Paired edits to a nanobody directed at an Ig-like domain

The target was an Ig-like domain-containing protein from Microgastrinae.

Target sequence, possibly a single domain of the protein: MITAPVITDFVGSMLVSQDSTVVLPCLAQGEPKPKIIWQSFNGTITHKMNPRYEILSNGDLLISSLKWEDMGGYICIARSKLGEDRQSTFIYPVQNSRLT

Starting nanobody, numbered sequentially like the target: QVQLQESGGGLVQAGGSLRLSCAASGRTSSIKAIGWFRQAPGKEREFVATILLSVGTTYYTDSVKGRFTISRDNAKNTVYLQMNSLKPDDTAVYYCAADVKRALVLNDENWYDYWGQGTQVTVSS

Predicted structure:
Amino acid sequence: MITAPVITDFVGSMLVSQDSTVVLPCLAQGEPKPKIIWQSFNGTITHKMNPRYEILSNGDLLISSLKWEDMGGYICIARSKLGEDRQSTFIYPVQNSRLT
Amino acid sequence: QVQLQESGGGLVQAGGSLRLSCAASGRTSSIKAIGWFRQAPGKEREFVATILLSVGTTYYTDSVKGRFTISRDNAKNTVYLQMNSLKPDDTAVYYCAADVKRALVLNDENWYDYWGQGTQVTVSS
């Protein structure tokens, strides 16, 4: 049975202290199994273009040593020959943040 | 409902090695990551290392890179911290912690949901 991609697990937004290392989930279902691609406003995210960013083998995005310039939306794209699905996570970096 | 129990702490001479264990019980299938933190007397608790269980990715604080290795036993619900080339500055109570959330801040203790009681590591000069 073949089915179009559907993202079933992601987070909408996060308040995260600067210098933290964060993992953004993106779990997708579909047959054939979808490929996971991440984009920011700067385009498609790859480790080679920015070593602080890594797409893990399960499709999650790891961002090391979060900086103010990382603020913004991160789009997870689940893609196959049958189509694609998209969901976004907004990251707001904070300085010495305490969420109270 | 996750319980964590550390073991393997003790007294060791500088340059020596020690392996800590973190045994998990309860709803262990919910655990997404296990991390190690340490607290020296009079200091704030600090991040040491984390393993992301689904992918096996590891992350270490700079002061332990190349000396400490975090690993897991797939047949058991146990994560290990192998500590080599120990220094007196490594003296601390070591805690393991578990995250059960989808998102995680690896080096922020406030993101970990469950904690062990701690095990003392003392490195003599």
């Amino acid at each position: 049975m073949i089915t179009a991609p559907v993202i079933t697990d992601f987070v909408g937004s996060m308040l995260v202290s600067q210098d933290s290392t964060v993992v953004l989930p993106c779990l997708a279902q579909g047959e054939p199994k979808p490929k996971i691609i991440w984009q920011s406003f700067n385009g498609t995210i790859t480790h080679k273009m920015n070593p602080r960013y890594e797409i893990l083998s399960n499709g999650d995005l790891l961002i090391s040593s979060l900086k103010w310039e990382d603020m913004g939306g991160y789009i997870c794209i689940a893609r196959s020959k049958l189509g694609e699905d998209r969901q976004s996570t907004f990251i707001y970096p904070v300085q010495n943040s305490r969420l109270t | 409902q996750v319980q964590l129990q550390e073991s393997g702490g003790g007294l060791v001479q500088a340059g020596g090695s020690l392996r800590l264990s973190c045994a998990a019980s309860g709803r262990t299938s919910s655990i997404k990551a296990i991390g190690w933190f340490r607290q020296a007397p009079g200091k704030e608790r600090e991040f040491v290392a984390t393993i992301l269980l689904s992918v096996g990715t590891t992350y270490y604080t700079d002061s332990v890179k190349g000396r400490f290795t975090i690993s897991r036993d797939n047949a058991k619900n146990t994560v290990y911290l192998q500590m080599n080339s120990l220094k007196p500055d490594d003296t601390a109570v070591y805690y393991c912690a578990a995250d059960v959330k989808r998102a995680l801040v690896l080096n922020d203790e406030n993101w970990y949901d469950y904690w062990g009681q701690g095990t003392q590591v003392t490195v003599s000069s």

All structures and outcomes described here were computed from models of the binding interface, not measured.

The first mutant combined Leu52Ile in the binder's CDR2 loop with Leu104Phe in CDR3. Leu52 had grazed target Val23 and Leu56, while Leu104 had shared a backbone hydrogen bond with Val23. Predicted binding was about the same, and the starting design remained the incumbent. Ile52 stayed marginal, Phe104 kept the bond and added packing on Val23, and binder Val105 reached target Val22. These extra contacts brought no evident benefit.

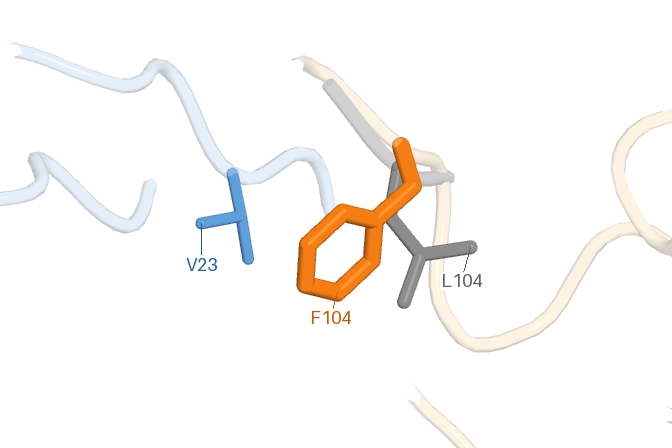
Leu104Phe beside target Val23, with the old side chain in gray, the new one in orange and the target in blue. In every panel, a dashed line is a polar contact in that particular model; some don't hold up in repeat predictions, and the text doesn't count them.

Val105Ile and Asn107Asp were made together in CDR3. Val105 had rested on target Val16 and Ser20, and Asn107 had touched Ser20 and hydrogen-bonded to the backbone of target Thr21. The mutant was predicted to bind worse and was dropped. Ile105 exchanged Ser20 for target Met14, Asp107 kept its predecessor's contacts, and binder Leu106 came off target Val23. The larger isoleucine may have shifted the loop, or the aspartate's charge may have been costly to bury.

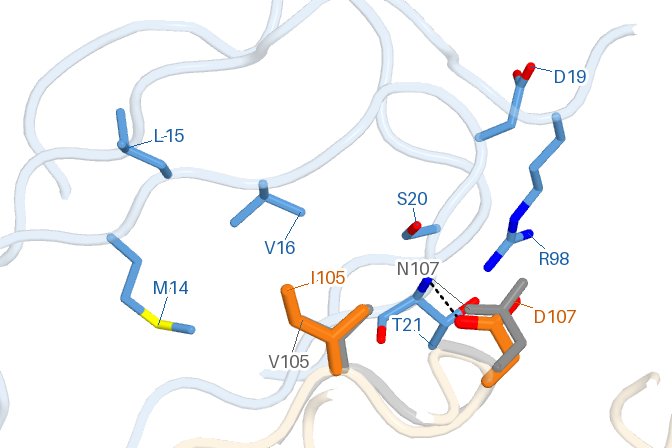
Val105Ile and Asn107Asp with nearby target residues, including Met14, Val16, Ser20 and Thr21.

Val55His replaced a CDR2 residue lying against target Leu56 and Asn58, and Leu104Tyr replaced the backbone partner of target Val23. Predicted binding was far worse, so neither was kept. His55 touched only Asn58, and Tyr104 retained the backbone bond. Binder residues 102, 103 and 105 each lost some packing, while 57 and 107 gained some. Such scattered changes suggested that the whole binder had settled differently.

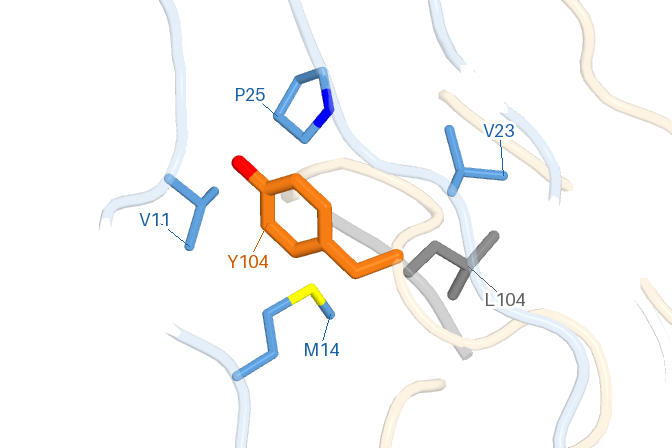
Leu104Tyr with target Val11, Met14, Val23 and Pro25.

Ala103Val was paired with Leu106Phe. Ala103 had nestled among target Val11, Met14 and Pro25, and Leu106 had covered target Thr21 and Val23 while bonding to Thr21 backbone to backbone. This mutant was predicted to bind far worse and was discarded. It could not be placed reliably on the target, leaving its contacts unknown. Added bulk at either site might have obstructed the close approach of the two backbones.

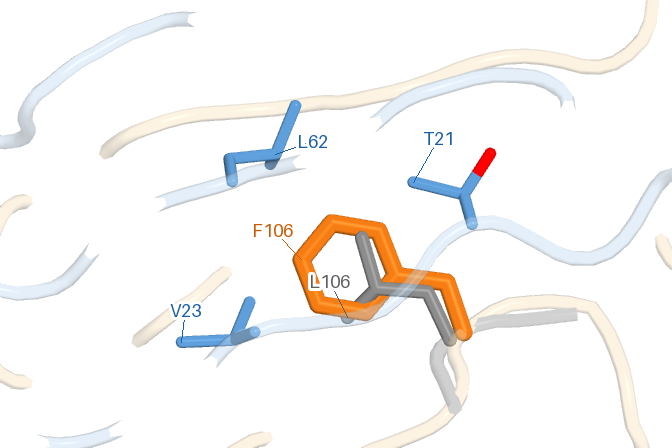
Leu106Phe with target Thr21, Val23 and Leu62.

Leu52Ser and Arg102Ser shortened two side chains. Leu52 had made only glancing contacts, whereas Arg102 had formed a salt bridge with target Asp9 and leaned on target Pro25. The pair was predicted to bind worse, and the incumbent stood. Neither serine held a steady contact, binder Ser54 lost its hydrogen bond to target Asn58, and binder Val55 and Ala103 lost some packing. Leu52 may have braced the loops, although its effect could not be separated from that of the arginine.

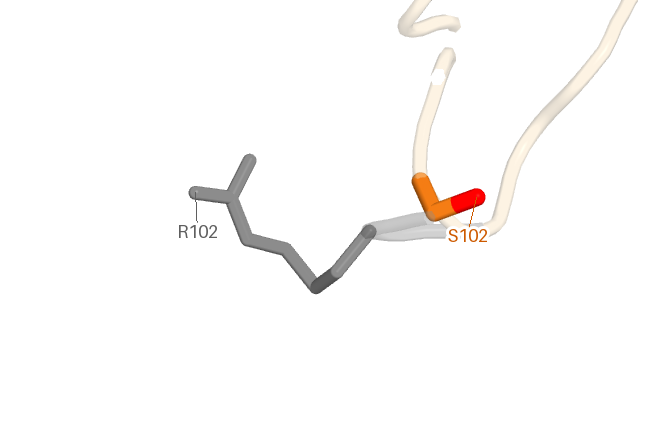
Arg102Ser, with the earlier binder laid onto the mutant's pose.

Tyr59Asp and Leu104Pro came next. Tyr59, in CDR2, had packed against and hydrogen-bonded to target Thr21, and Leu104 had paired with the backbone of target Val23. Binding was predicted to be far worse, and both edits were dropped. No dependable pose emerged. Proline lacks an amide hydrogen and restricts the backbone, so it plausibly disrupted the pairing, though a short, charged residue at 59 could also have contributed.

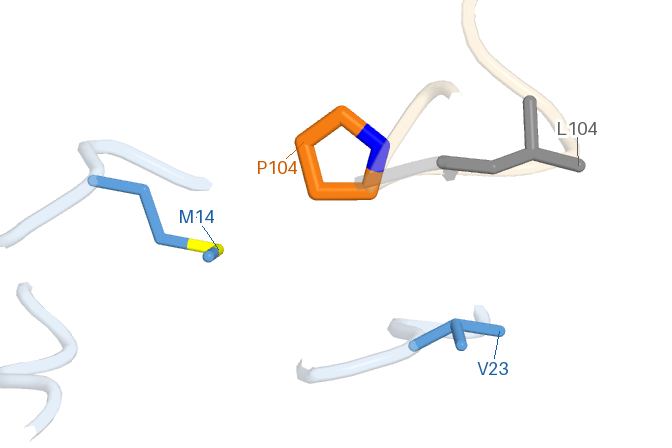
Leu104Pro with target Met14 and Val23.

Tyr59His altered the same contact with target Thr21, while Ala103Tyr put a ring where alanine had met target Val11, Met14 and Pro25. Predicted binding hardly changed, and the incumbent was retained. Both new residues reproduced the old contacts, although binder Ser54 lost its bond to target Asn58 and binder Val105 left target Ser20. Histidine apparently could stand in as a polar ring, and position 103 seemed to have room for a large side chain.

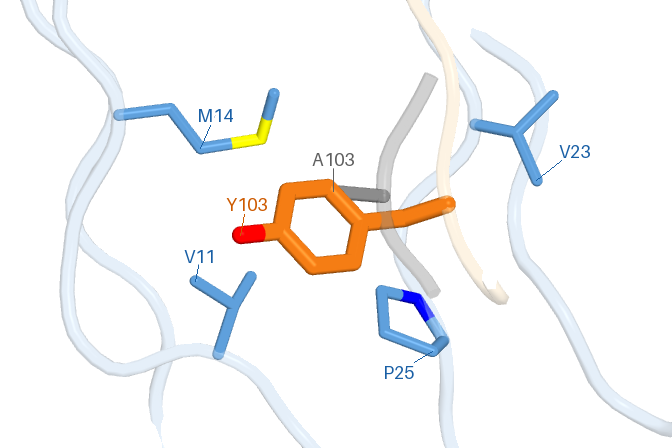
Ala103Tyr with target Val11, Met14, Val23 and Pro25.

Arg102Ser was then combined with Leu106Ile, removing the salt bridge to target Asp9 and reshaping the side chain over target Thr21 and Val23. The mutant was predicted to bind better and became the incumbent. Ser102 hydrogen-bonded to Asp9 and touched target Pro25, and Ile106 kept the leucine's contacts. Binder Tyr59 and Val105 lost packing on target Thr21 and Ser20, respectively. The salt bridge thus appeared dispensable, casting suspicion on Leu52Ser in the earlier pair, but the contacts did not clearly explain the gain.

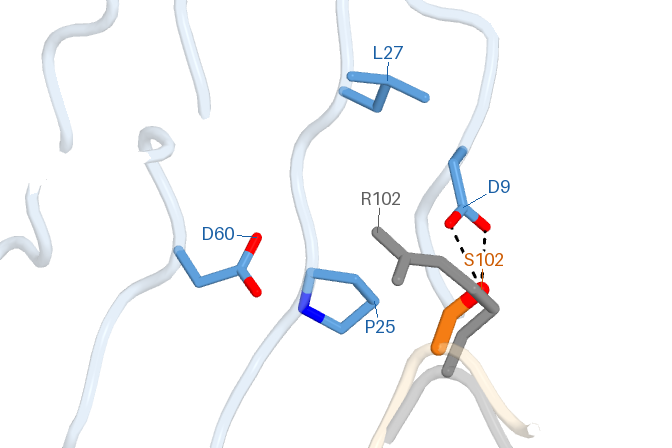
Arg102Ser with target Asp9, Pro25, Leu27 and Asp60.

On this background, Tyr59Asn replaced a ring now resting on target Leu62, and Ser102Lys replaced the serine bonded to target Asp9. The prediction was for roughly equal binding, so neither was adopted. Asn59 only brushed target Thr21, and Lys102 lay against Asp9 and target Pro25 without forming a salt bridge. Restoring a positive charge there offered no apparent advantage.

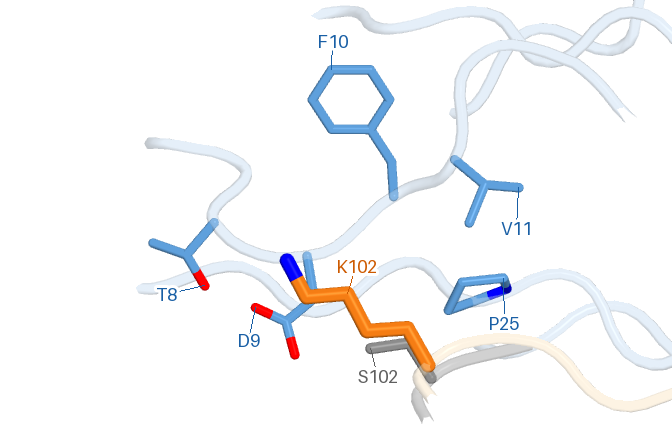
Ser102Lys with target Thr8, Asp9, Phe10, Val11 and Pro25.

Ser102Leu and Ala103Val changed neighbors that together had contacted target Asp9, Val11, Met14 and Pro25. Far worse binding was predicted, and the mutant was set aside. The new side chains covered the same residues, but the hydrogen bond to Asp9 was gone, and binder Val105 and Asn107 lost packing on target Val16 and Ser20, respectively. Since tyrosine had been tolerated at 103, valine's branching near the backbone was a likelier problem than its size. Leucine beside a charged aspartate may also have been unfavorable.

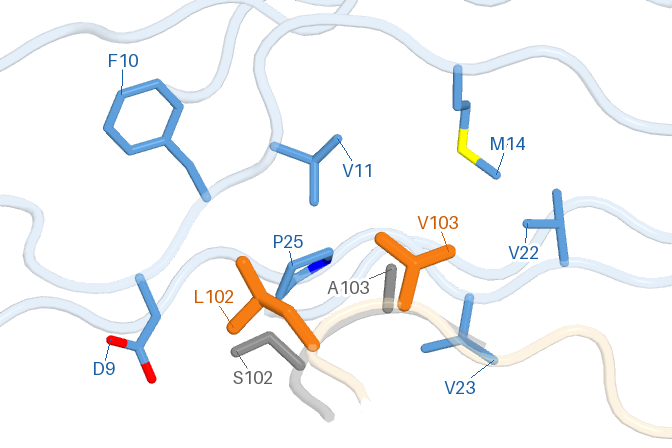
Ser102Leu and Ala103Val with target residues including Asp9, Val11, Met14 and Pro25.

Val55Asn and Tyr59Ala both fell in CDR2, where the valine had touched target Leu56 and Asn58 and the tyrosine had touched target Leu62. The mutant was predicted to bind far worse and was not kept. Its position on the target was uncertain. Removing nonpolar surface at both sites may have left the loop little hold on the two leucines.

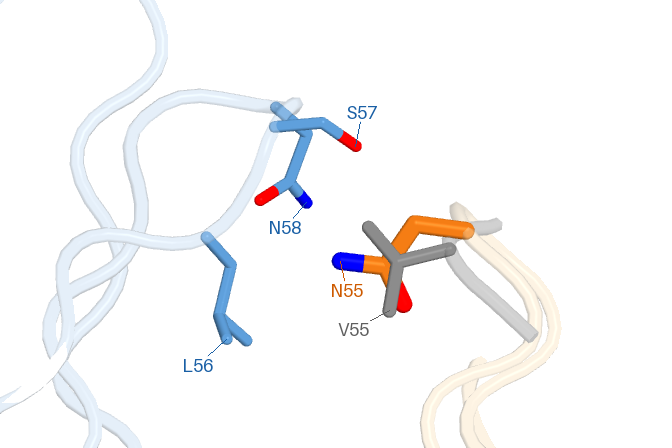
Val55Asn with target Leu56, Ser57 and Asn58.

Lys32Tyr changed a CDR1 residue with no lasting target contact, and Asn107Tyr changed the one engaging target Ser20 and the Thr21 backbone. The incumbent stayed, as predicted binding was far worse. Without a trustworthy pose, no new contacts could be assigned. A bulky ring at 107 probably could not mimic the short amide, though an effect of Tyr32 was not excluded.

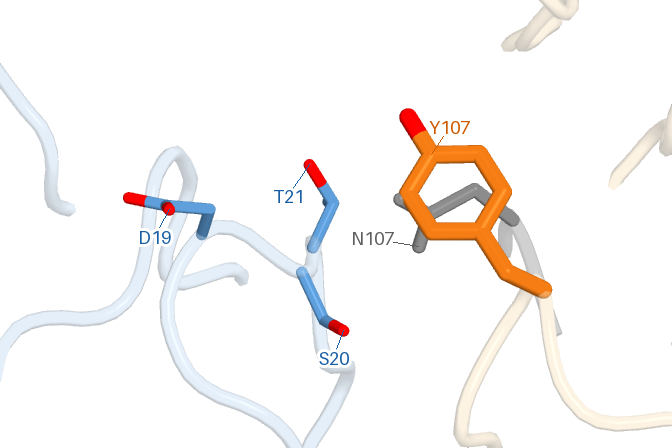
Asn107Tyr with target Asp19, Ser20 and Thr21.

Ala103Gly and Trp111Tyr trimmed two CDR3 residues that had touched target Met14, the alanine also meeting target Val11 and Pro25. Better binding was predicted, and both edits passed into the incumbent. Gly103 and Tyr111 merely skimmed target Val23 and Val16, respectively. Binder Thr57 now reached target Leu56, and binder Tyr59 left target Leu62 to pack and hydrogen-bond at target Thr21, while binder Ser54 and Ser102 lost their hydrogen bonds. A smaller, more flexible CDR3 may have let the rest of the interface seat more favorably.

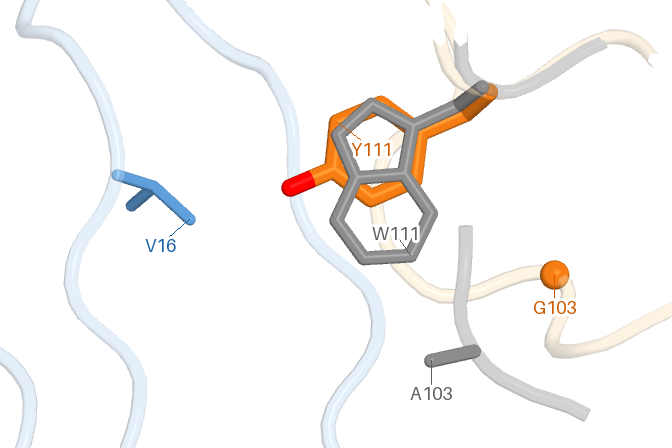
Ala103Gly and Trp111Tyr with target Val16, the earlier binder laid onto the mutant's pose.

Tyr59Leu and Asn107Ser followed. Tyr59 by now hydrogen-bonded to target Thr21 and Ser65 and lay against Thr21 and Ser64. Asn107 bonded to the target backbone at Asp19 and Thr21 and touched Ser20 and Thr21. The mutant was predicted to bind far worse and was rejected. Leu59 kept only packing on Thr21 and Ser107 only the bond to it, although binder Val105 gained contact with target Val16. The thinner hydrogen-bond network was the likely cause.

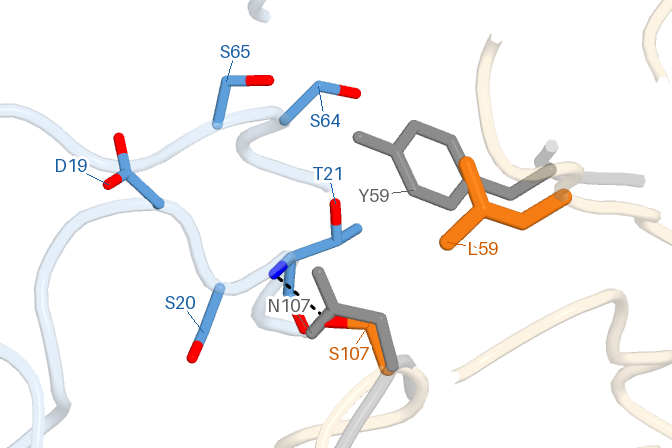
Tyr59Leu and Asn107Ser with target Asp19, Ser20, Thr21, Ser64 and Ser65.

Val105Thr altered a residue in light contact with target Met14, Val16 and Ser20 through Val22, and Asn107Asp altered the amide bonded to target Asp19 and Thr21. Predicted binding proved far worse, leaving the incumbent in place. Thr105 sat much as valine had, but Asp107 lost the Asp19 bond, and binder Thr57 and Tyr59 lost contacts too. New polar contacts, including a salt bridge from binder Lys32 to target Asp9, did not compensate. Charged aspartate cannot donate a side-chain hydrogen bond to a backbone carbonyl, which may explain part of the loss.

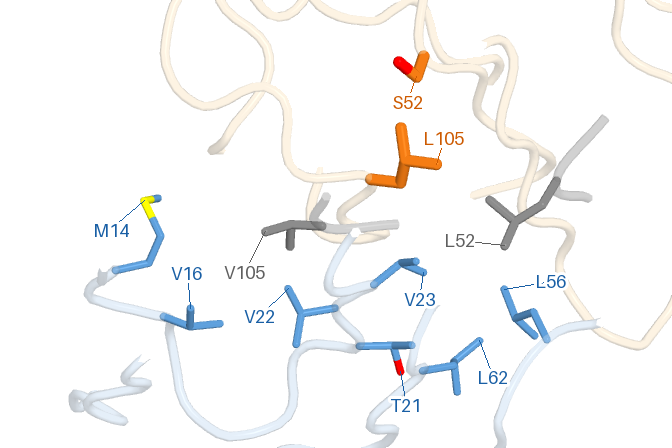
Val105Leu and Leu52Ser with target residues including Met14, Val16, Val23 and Leu56.

Just before that mutant, Leu52Ser and Val105Leu had been tried on the same incumbent. Leu52 had lightly touched target Val23, Leu56 and Leu62, and Val105 had sat loosely near target Met14 and Val16. That pair was also predicted to bind far worse and was dropped. It gave no reliable pose, but lost support at 52 or crowding at 105 could have been responsible.

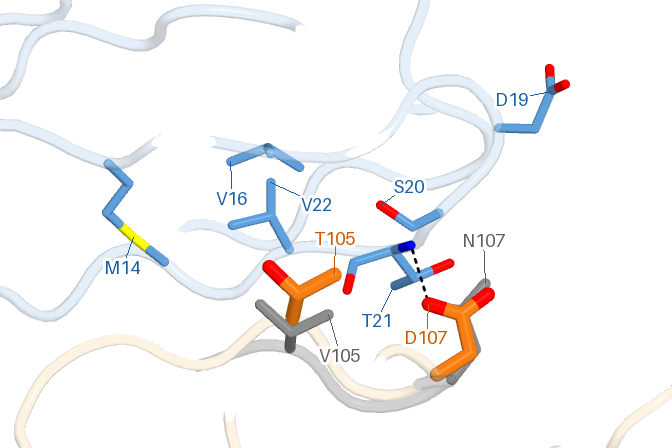
Val105Thr and Asn107Asp with target residues including Val16, Asp19, Ser20 and Thr21.

Ser54Asn replaced a residue just within reach of target Asn58, and Ile106Leu restored the original residue where isoleucine had packed on and backbone-bonded to target Thr21. The mutant was predicted to bind better and took over as incumbent. Asn54 remained peripheral, whereas Leu106 kept the Thr21 contacts and added target Val23. Binder Tyr59 lost its packing on target Ser64. Leucine's shape may have suited the reseated loop, although the two edits were not tested separately.

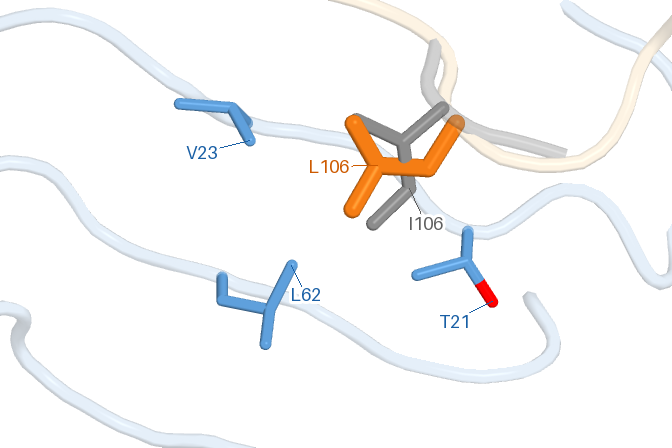
Ile106Leu with target Thr21, Val23 and Leu62.

Thr57Tyr enlarged the residue resting on target Leu56, and Leu106Thr shortened the one spanning target Thr21 and Val23. Binding was predicted to be far worse, and neither edit was retained. The complex could not be modelled with confidence. Threonine may have offered too little nonpolar surface at 106, or tyrosine may have crowded the CDR2 contact.

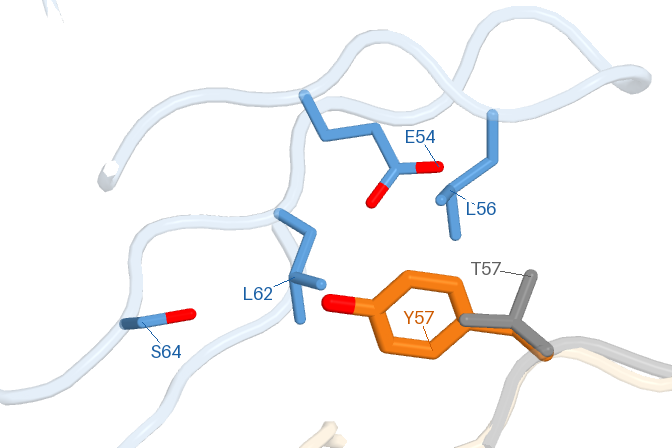
Thr57Tyr with target Glu54, Leu56, Leu62 and Ser64, the mutant laid onto the earlier design's pose.

The best design overall carried Ser54Asn, Arg102Ser, Ala103Gly and Trp111Tyr. It had a confidently modelled interface and was predicted to bind far better than the starting nanobody.

Final sequence: QVQLQESGGGLVQAGGSLRLSCAASGRTSSIKAIGWFRQAPGKEREFVATILLNVGTTYYTDSVKGRFTISRDNAKNTVYLQMNSLKPDDTAVYYCAADVKSGLVLNDENYYDYWGQGTQVTVSS

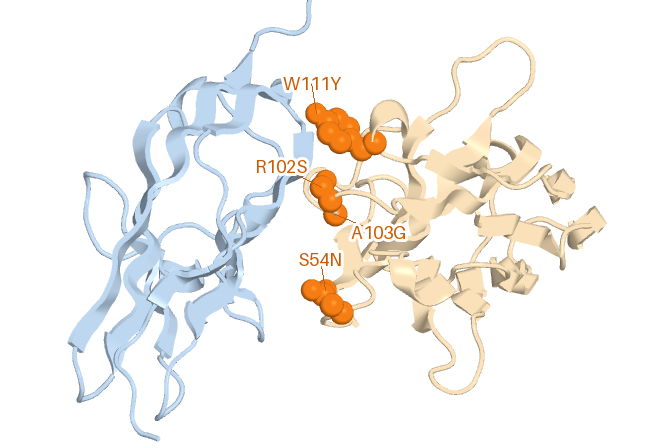
The whole final complex, with the target in pale blue, the binder in pale orange and side chains that differ from the start as orange spheres.

Taken together, the predictions favored a binder whose CDR3 ran along a target strand, with the backbones of binder residues 104 and 106 bonded to target Val23 and Thr21. Leucine suited both positions, covering target Met14 and Pro25 from 104 and Thr21 and Val23 from 106. They also favored a neutral amide at 107 to bond to the target backbone at Asp19 and Thr21, and a hydrogen-bonding ring at 59 to reach target Thr21 and Ser65. Compact Val55 and Thr57 supplied the binder's contacts with target Asn58 and Leu56, and smaller residues at 102, 103 and 111 accompanied gains. Because edits came in pairs, individual liabilities remained inferences. The predictions argued against proline at 104, valine at 103, phenylalanine or threonine at 106, serine at 52, and aspartate, alanine or leucine at 59, and against the replacements tried for binder Val55, Thr57, Val105 and Asn107.